# Shaping a Minibinder Against a GNAT Family Acetyltransferase

A leucine on a surface helix, flanked by aromatic and charged side chains, marks the center of this site on a GNAT family acetyltransferase from Bacillales.

Target sequence: MKKVKLVAHKEEFCEEIFRLSSMPAIKDALGLPDGTLDDTIHFSRLVREEEKAGTRIARVILNEHNQLVGLTDLMFIDHAKRSCHIGTWIGQEYWGQGFNEASKVEILKIAFEDLGLSRVFAGARTVNIRSQKAQEKLPFISLHVEGEFPEEHQALENKEKQPCVLHVFRKEDFQAYLASIDIQEE

Starting 66-residue minibinder: MVTEEDIRQYLPLQGKPVLARVIEAFVKDPKDLEEMLELLDKGNIEELVEKINKNEDLHKALRYYR

This is the structural model for those sequences.
């Protein structure tokens, strides 16, 4: 599996976050307005406040060379339901190198092991075929749970303001996957 | 521009205490801070949004990556 490091947001990362997120492929996929570096700095401060308040885990993804390749977050952490949502984007120049799966594995360890959550929801706009295909390749994901979790599905569609698919990572499926890859590495 | 809908979607997901923390982090003027926290507590979203959009730092934080 591709090696990554997840680190907390710092202002020093904002120039590269801005550069990658301003590329049309990423900007359009995220629905970002036109902006400046200062907008990225303010967003980075916001997510740090949400993390301090306990509703977000916000991480910068670094490769083995300490280059920033994307962001991955746990969002809307709900300890009563033991659930949250996950969002990940990888800079276009780093696509196809295994960073999406690697970063999700690392942040799901935080969700299931450190935070004690039982479910992590992932979604994509139905028009975003690339994101859907990337999710479908993950060996530990349960696809199309809209019928099982209609409230979470509706909340995602309200947030995205578009039709969405809804998937879920379950703690037990993730733990079984981790156990399977440890055996293979032996 | 932050809209009234943006704040009404934010509150169910994050809660009033989280938005209050964000307001406290970005609003420098003590009188503006007190007024915004009172509006949030009373649920006066329309006037809160007007004040958010007049505060450059808070508006920037909330309009990006919604």

That leucine is the target's L46, and the binder's V22 and F26 rest against it. Binder helix 1 reaches target F76 and N158, while helix 5 and the tail lie along target D39, H42 and F43. All structures and binding effects here are computed, and none has been tested experimentally. Each mutant of the binder is compared with the parent sequence, meaning the best design up to that point.

## 1. L62->V

With L62->V in place, the binder is predicted to fall far short of the parent sequence. In helix 5, L62 just grazes target L46, whereas valine makes no lasting contact. The shorter, β-branched side chain may lack reach or destabilize its helix.

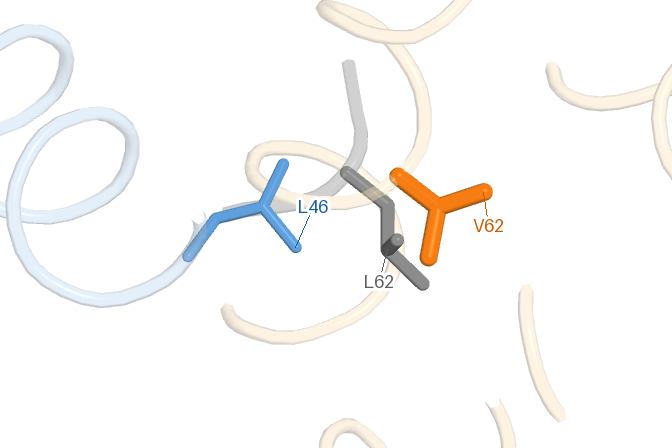
L62->V beside target L46, with the old side chain gray, the new one orange and the target blue. In every panel, a dashed line is a polar contact in that particular model; the text goes by what most predictions agree on, which may be fewer bonds.

## 2. Q9->K + V22->L + Y64->K

Predicted binding with Q9->K + V22->L + Y64->K worsens sharply. The original residues meet target N158, L46 and the patch around F43, respectively. The mutant cannot be placed reliably on the target, and no single mutation can be blamed.

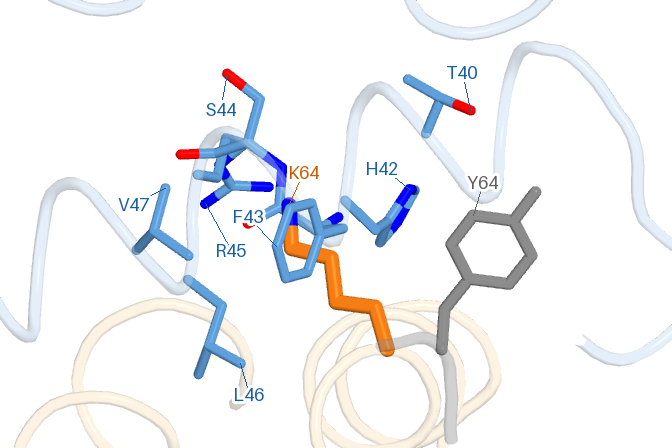
Y64->K, overlaid on the parent pose, with target H42, F43 and L46.

## 3. L13->N

Judged against the parent sequence, the L13->N mutant's modeled hold is looser. This helix 1 position still touches target F76, but a polar amide is probably a poorer partner for a phenyl ring than leucine is.

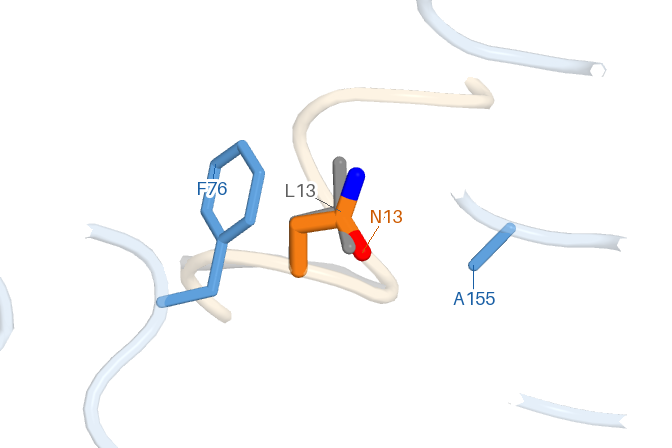
L13->N with target F76 and A155.

## 4. R21->L + Y64->F + R66->L

Given R21->L + Y64->F + R66->L, the binder is expected to bind far worse. The mutations remove R21's salt bridge to target E49, Y64's hydroxyl, and R66's positive charge near target K161. Relieving that repulsion might help on its own, but no dependable pose emerges to separate the effects.

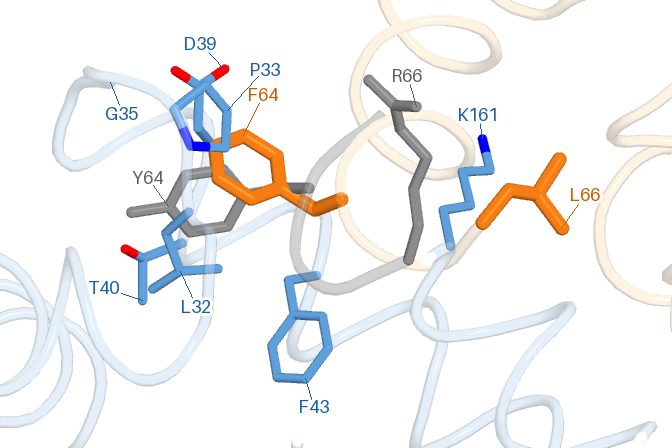
Y64->F + R66->L with target P33, F43 and K161.

## 5. E5->S + V22->K + A61->S

Modeling E5->S + V22->K + A61->S suggests much poorer binding. E5 has no stable target partner, while V22 and A61 sit against target L46 and H42. Charge and polarity plausibly disrupt that packing, although the mutant's placement is too uncertain to confirm it.

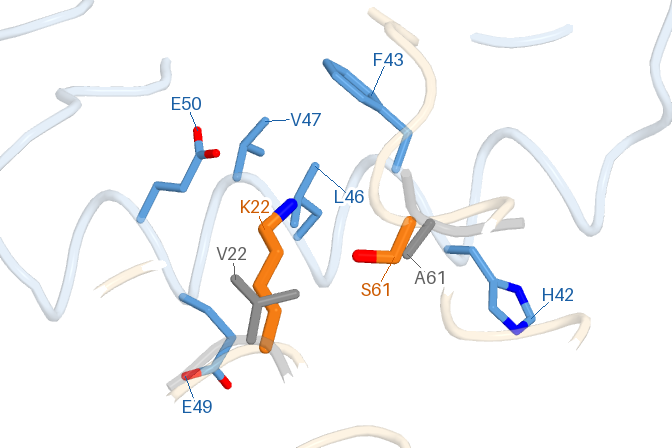
V22->K + A61->S, overlaid on the parent pose, with target H42, L46 and E49.

## 6. Q14->Y + Y64->F + Y65->F

The computed result for Q14->Y + Y64->F + Y65->F is weaker binding. Position 14 trades a hydrogen bond to target T55 for one to R56, and F64 retains the tyrosine's packing. Position 65 loses both its hydrogen bond to target S21 and its contact with L32 and F43, which may outweigh any gains.

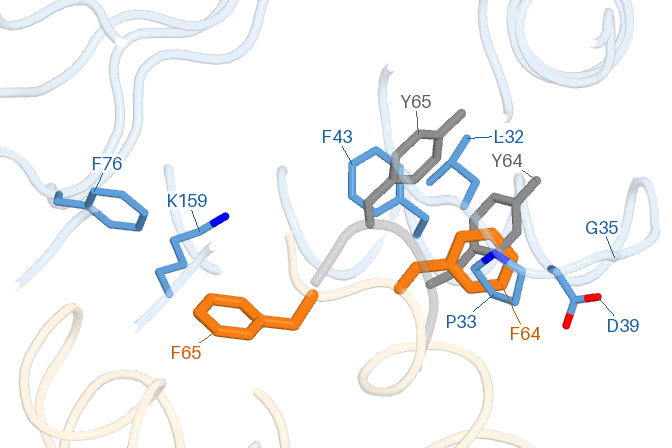
Y64->F + Y65->F with target L32, P33, D39 and F43.

## 7. V22->A

With V22->A in place, the modeled binder underperforms the parent sequence. Alanine still touches target L46, and some new packing appears elsewhere, but helix 1 loses hydrogen bonds to target N158, E50 and T55. A smaller side chain may let the binder settle differently, misaligning those polar groups.

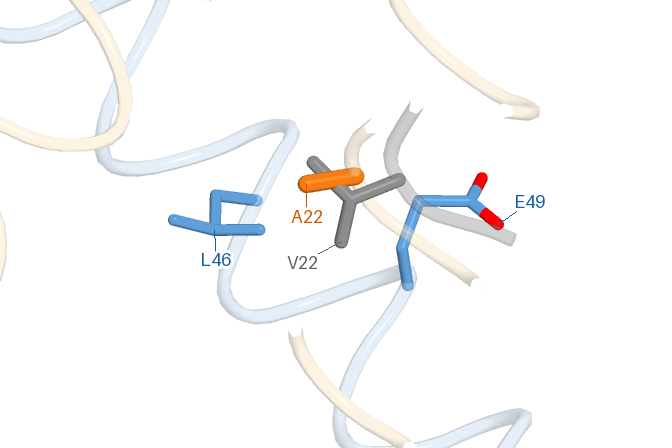
V22->A with target L46 and E49.

## 8. L13->I

Predicted binding with L13->I worsens. Isoleucine keeps contact with target F76, but the binder's neighboring Q14 loses its own. Since both asparagine and isoleucine fall short here, leucine's shape seems to matter along with its hydrophobicity.

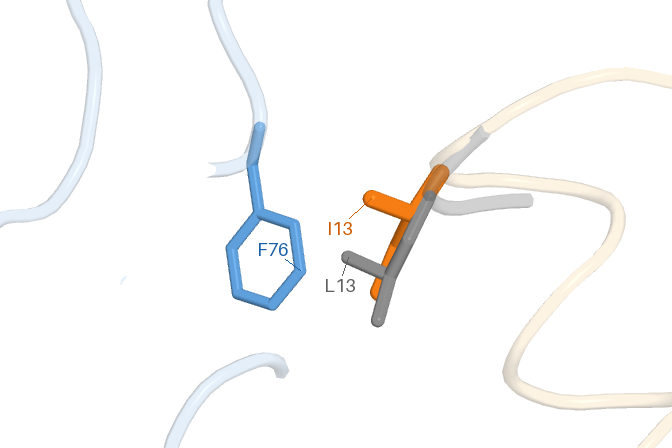
L13->I with target F76.

## 9. F26->P

Against the parent sequence, the F26->P mutant's predicted grip is far looser. The phenyl ring spans target H42, R45 and L46, and the mutant has no trustworthy pose. Proline removes that broad surface and, lacking a backbone NH, may also distort helix 2.

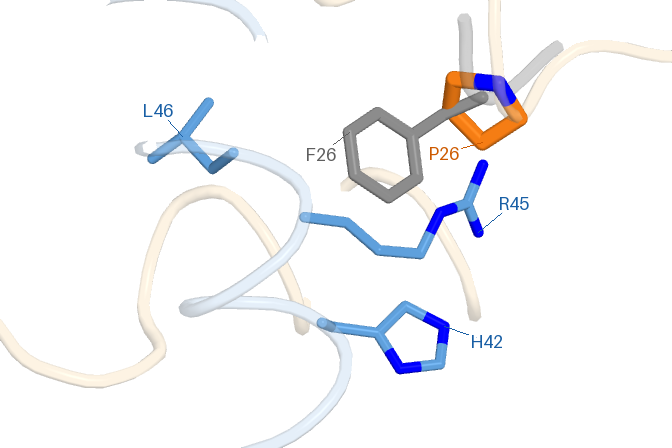
F26->P, overlaid on the parent pose, with target H42, R45 and L46.

## 10. Q9->M + Q14->H + Y65->P

Given Q9->M + Q14->H + Y65->P, the binder is expected to bind less well. H14 preserves the hydrogen bond to target T55, but M9 loses the one to the backbone of target N158. P65 touches target L32 while giving up S21 and F43. Either loss could contribute.

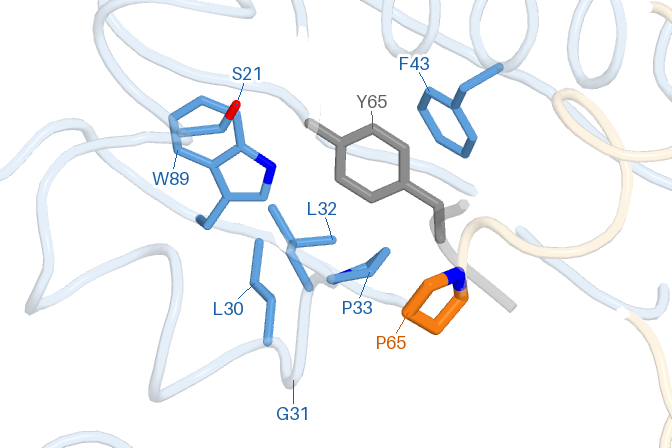
Y65->P with target S21, L32 and F43.

## 11. Q9->N + Q14->N + R63->K

Modeling Q9->N + Q14->N + R63->K suggests better binding. The shorter amides keep their hydrogen bonds to target N158 and T55, although position 14 leaves target F76 and position 63 loses its salt bridge to target D39. Meanwhile, binder Y10 gains packing against target E50, as do A61 and L62 against target L46. Shorter side chains may together allow closer seating. This mutant becomes the parent sequence.

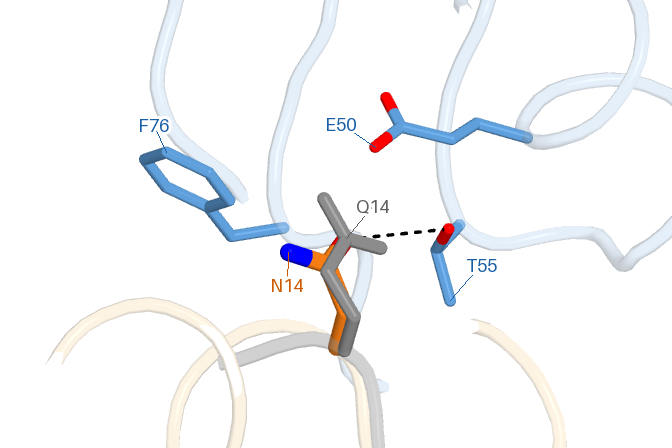
Q14->N with target E50, T55 and F76.

## 12. N9->Q + L13->F + N14->Q

The computed result for N9->Q + L13->F + N14->Q is much weaker binding. Both restored glutamines form the same hydrogen bonds, and F13 touches target F76 and A155, but binder R21 slips off target A53. The combined bulk may prevent a close fit, though phenylalanine's share is not isolated.

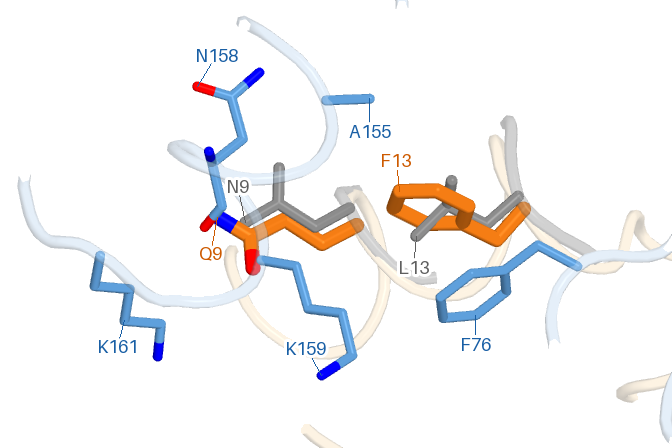
N9->Q + L13->F with target F76, A155 and N158.

## 13. M1->G

With M1->G in place, the binder is predicted to outbind the parent sequence. Neither residue steadily touches the target, so direct contacts do not explain the gain. Elsewhere, binder E5 and K63 gain packing against target K161 and P33, and binder R21 hydrogen-bonds to the backbone of target E49. Binder Y10 loses its packing on target E50, and N14 its bond to target T55. The glycine is carried forward.

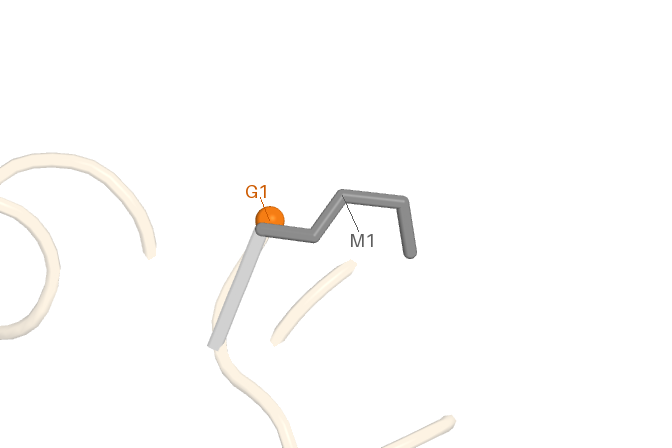
M1->G, with no target residue near enough to draw.

## 14. K54->E + L62->F + Y64->N

Predicted binding with K54->E + L62->F + Y64->N improves. Position 54, in helix 4, stays out of steady contact, and F62 takes over leucine's packing against target L46. N64 keeps target L32 and F43 but sheds the tyrosine's other contacts, including hydrogen bonds to the backbone of target P33, D34 and G35. Binder N14 regains its bond to target T55. A larger ring at 62 may cover the target leucine better, consistent with valine's poor showing, but the credit belongs to the group. All three mutations join the parent sequence.

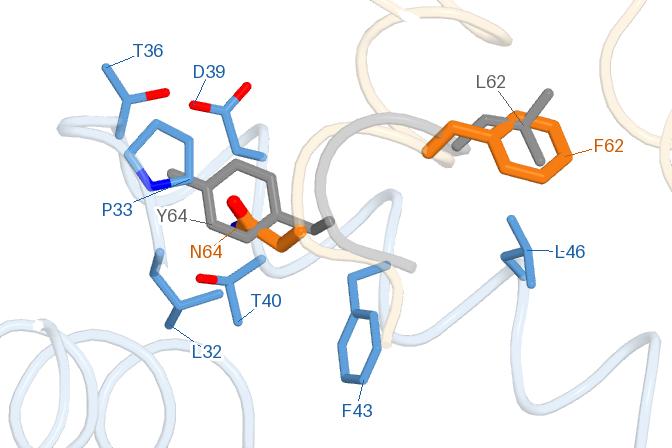
L62->F + Y64->N with target L32, F43 and L46.

## 15. L13->E + F26->R + R66->A

Judged against the parent sequence, the modeled hold of L13->E + F26->R + R66->A is far looser. Charged side chains replace the hydrophobic partners of target F76 and L46, and alanine removes the arginine that lay against target L30. Lost nonpolar packing is a plausible cause, but the mutant adopts no well-defined pose.

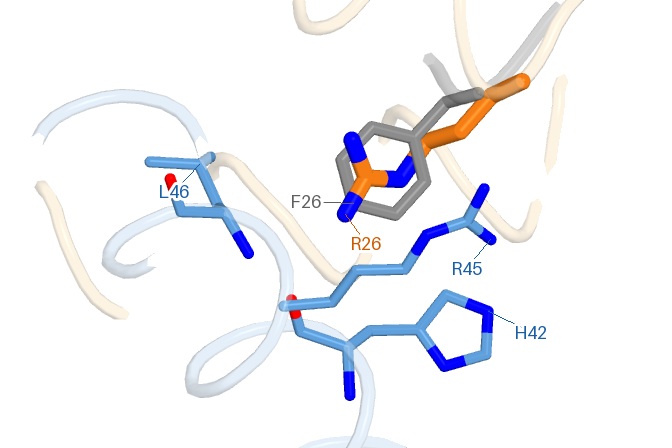
F26->R, overlaid on the parent pose, with target H42, R45 and L46.

## What the target asks of a binder

The best design is mutant 14, predicted to bind far better than the start and modeled with a confident interface. It carries M1->G + Q9->N + Q14->N + K54->E + L62->F + R63->K + Y64->N.

Final sequence: GVTEEDIRNYLPLNGKPVLARVIEAFVKDPKDLEEMLELLDKGNIEELVEKINENEDLHKAFKNYR

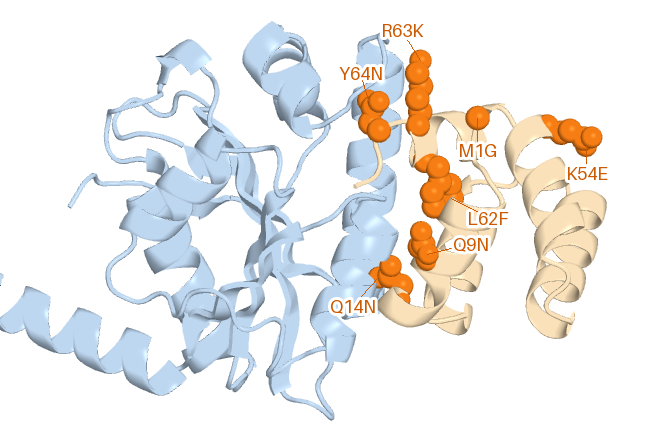
The final complex, with the target pale blue, the binder pale orange and side chains that differ from the start as orange spheres.

The predictions favor a nonpolar cover over target L46 and H42, built from binder V22, F26, A61 and a large hydrophobic residue at 62. Against target F76, they favor leucine at binder position 13.

Around this core, the favored design places short amides at 9 and 14 to hydrogen-bond with target N158 and T55, and tyrosines at 10 and 65 to bond with target E50. Binder D6, R21, K60 and K63 pair with target K161, E49, D38 and D39, respectively. Position 64 need not be aromatic.

The single mutations argue against shrinking binder positions 22 or 62, putting asparagine or isoleucine at 13, or placing proline at 26. More tentatively, the combined mutations argue against charge at 13, 22 or 26, extra bulk along helix 1, and replacing Y65.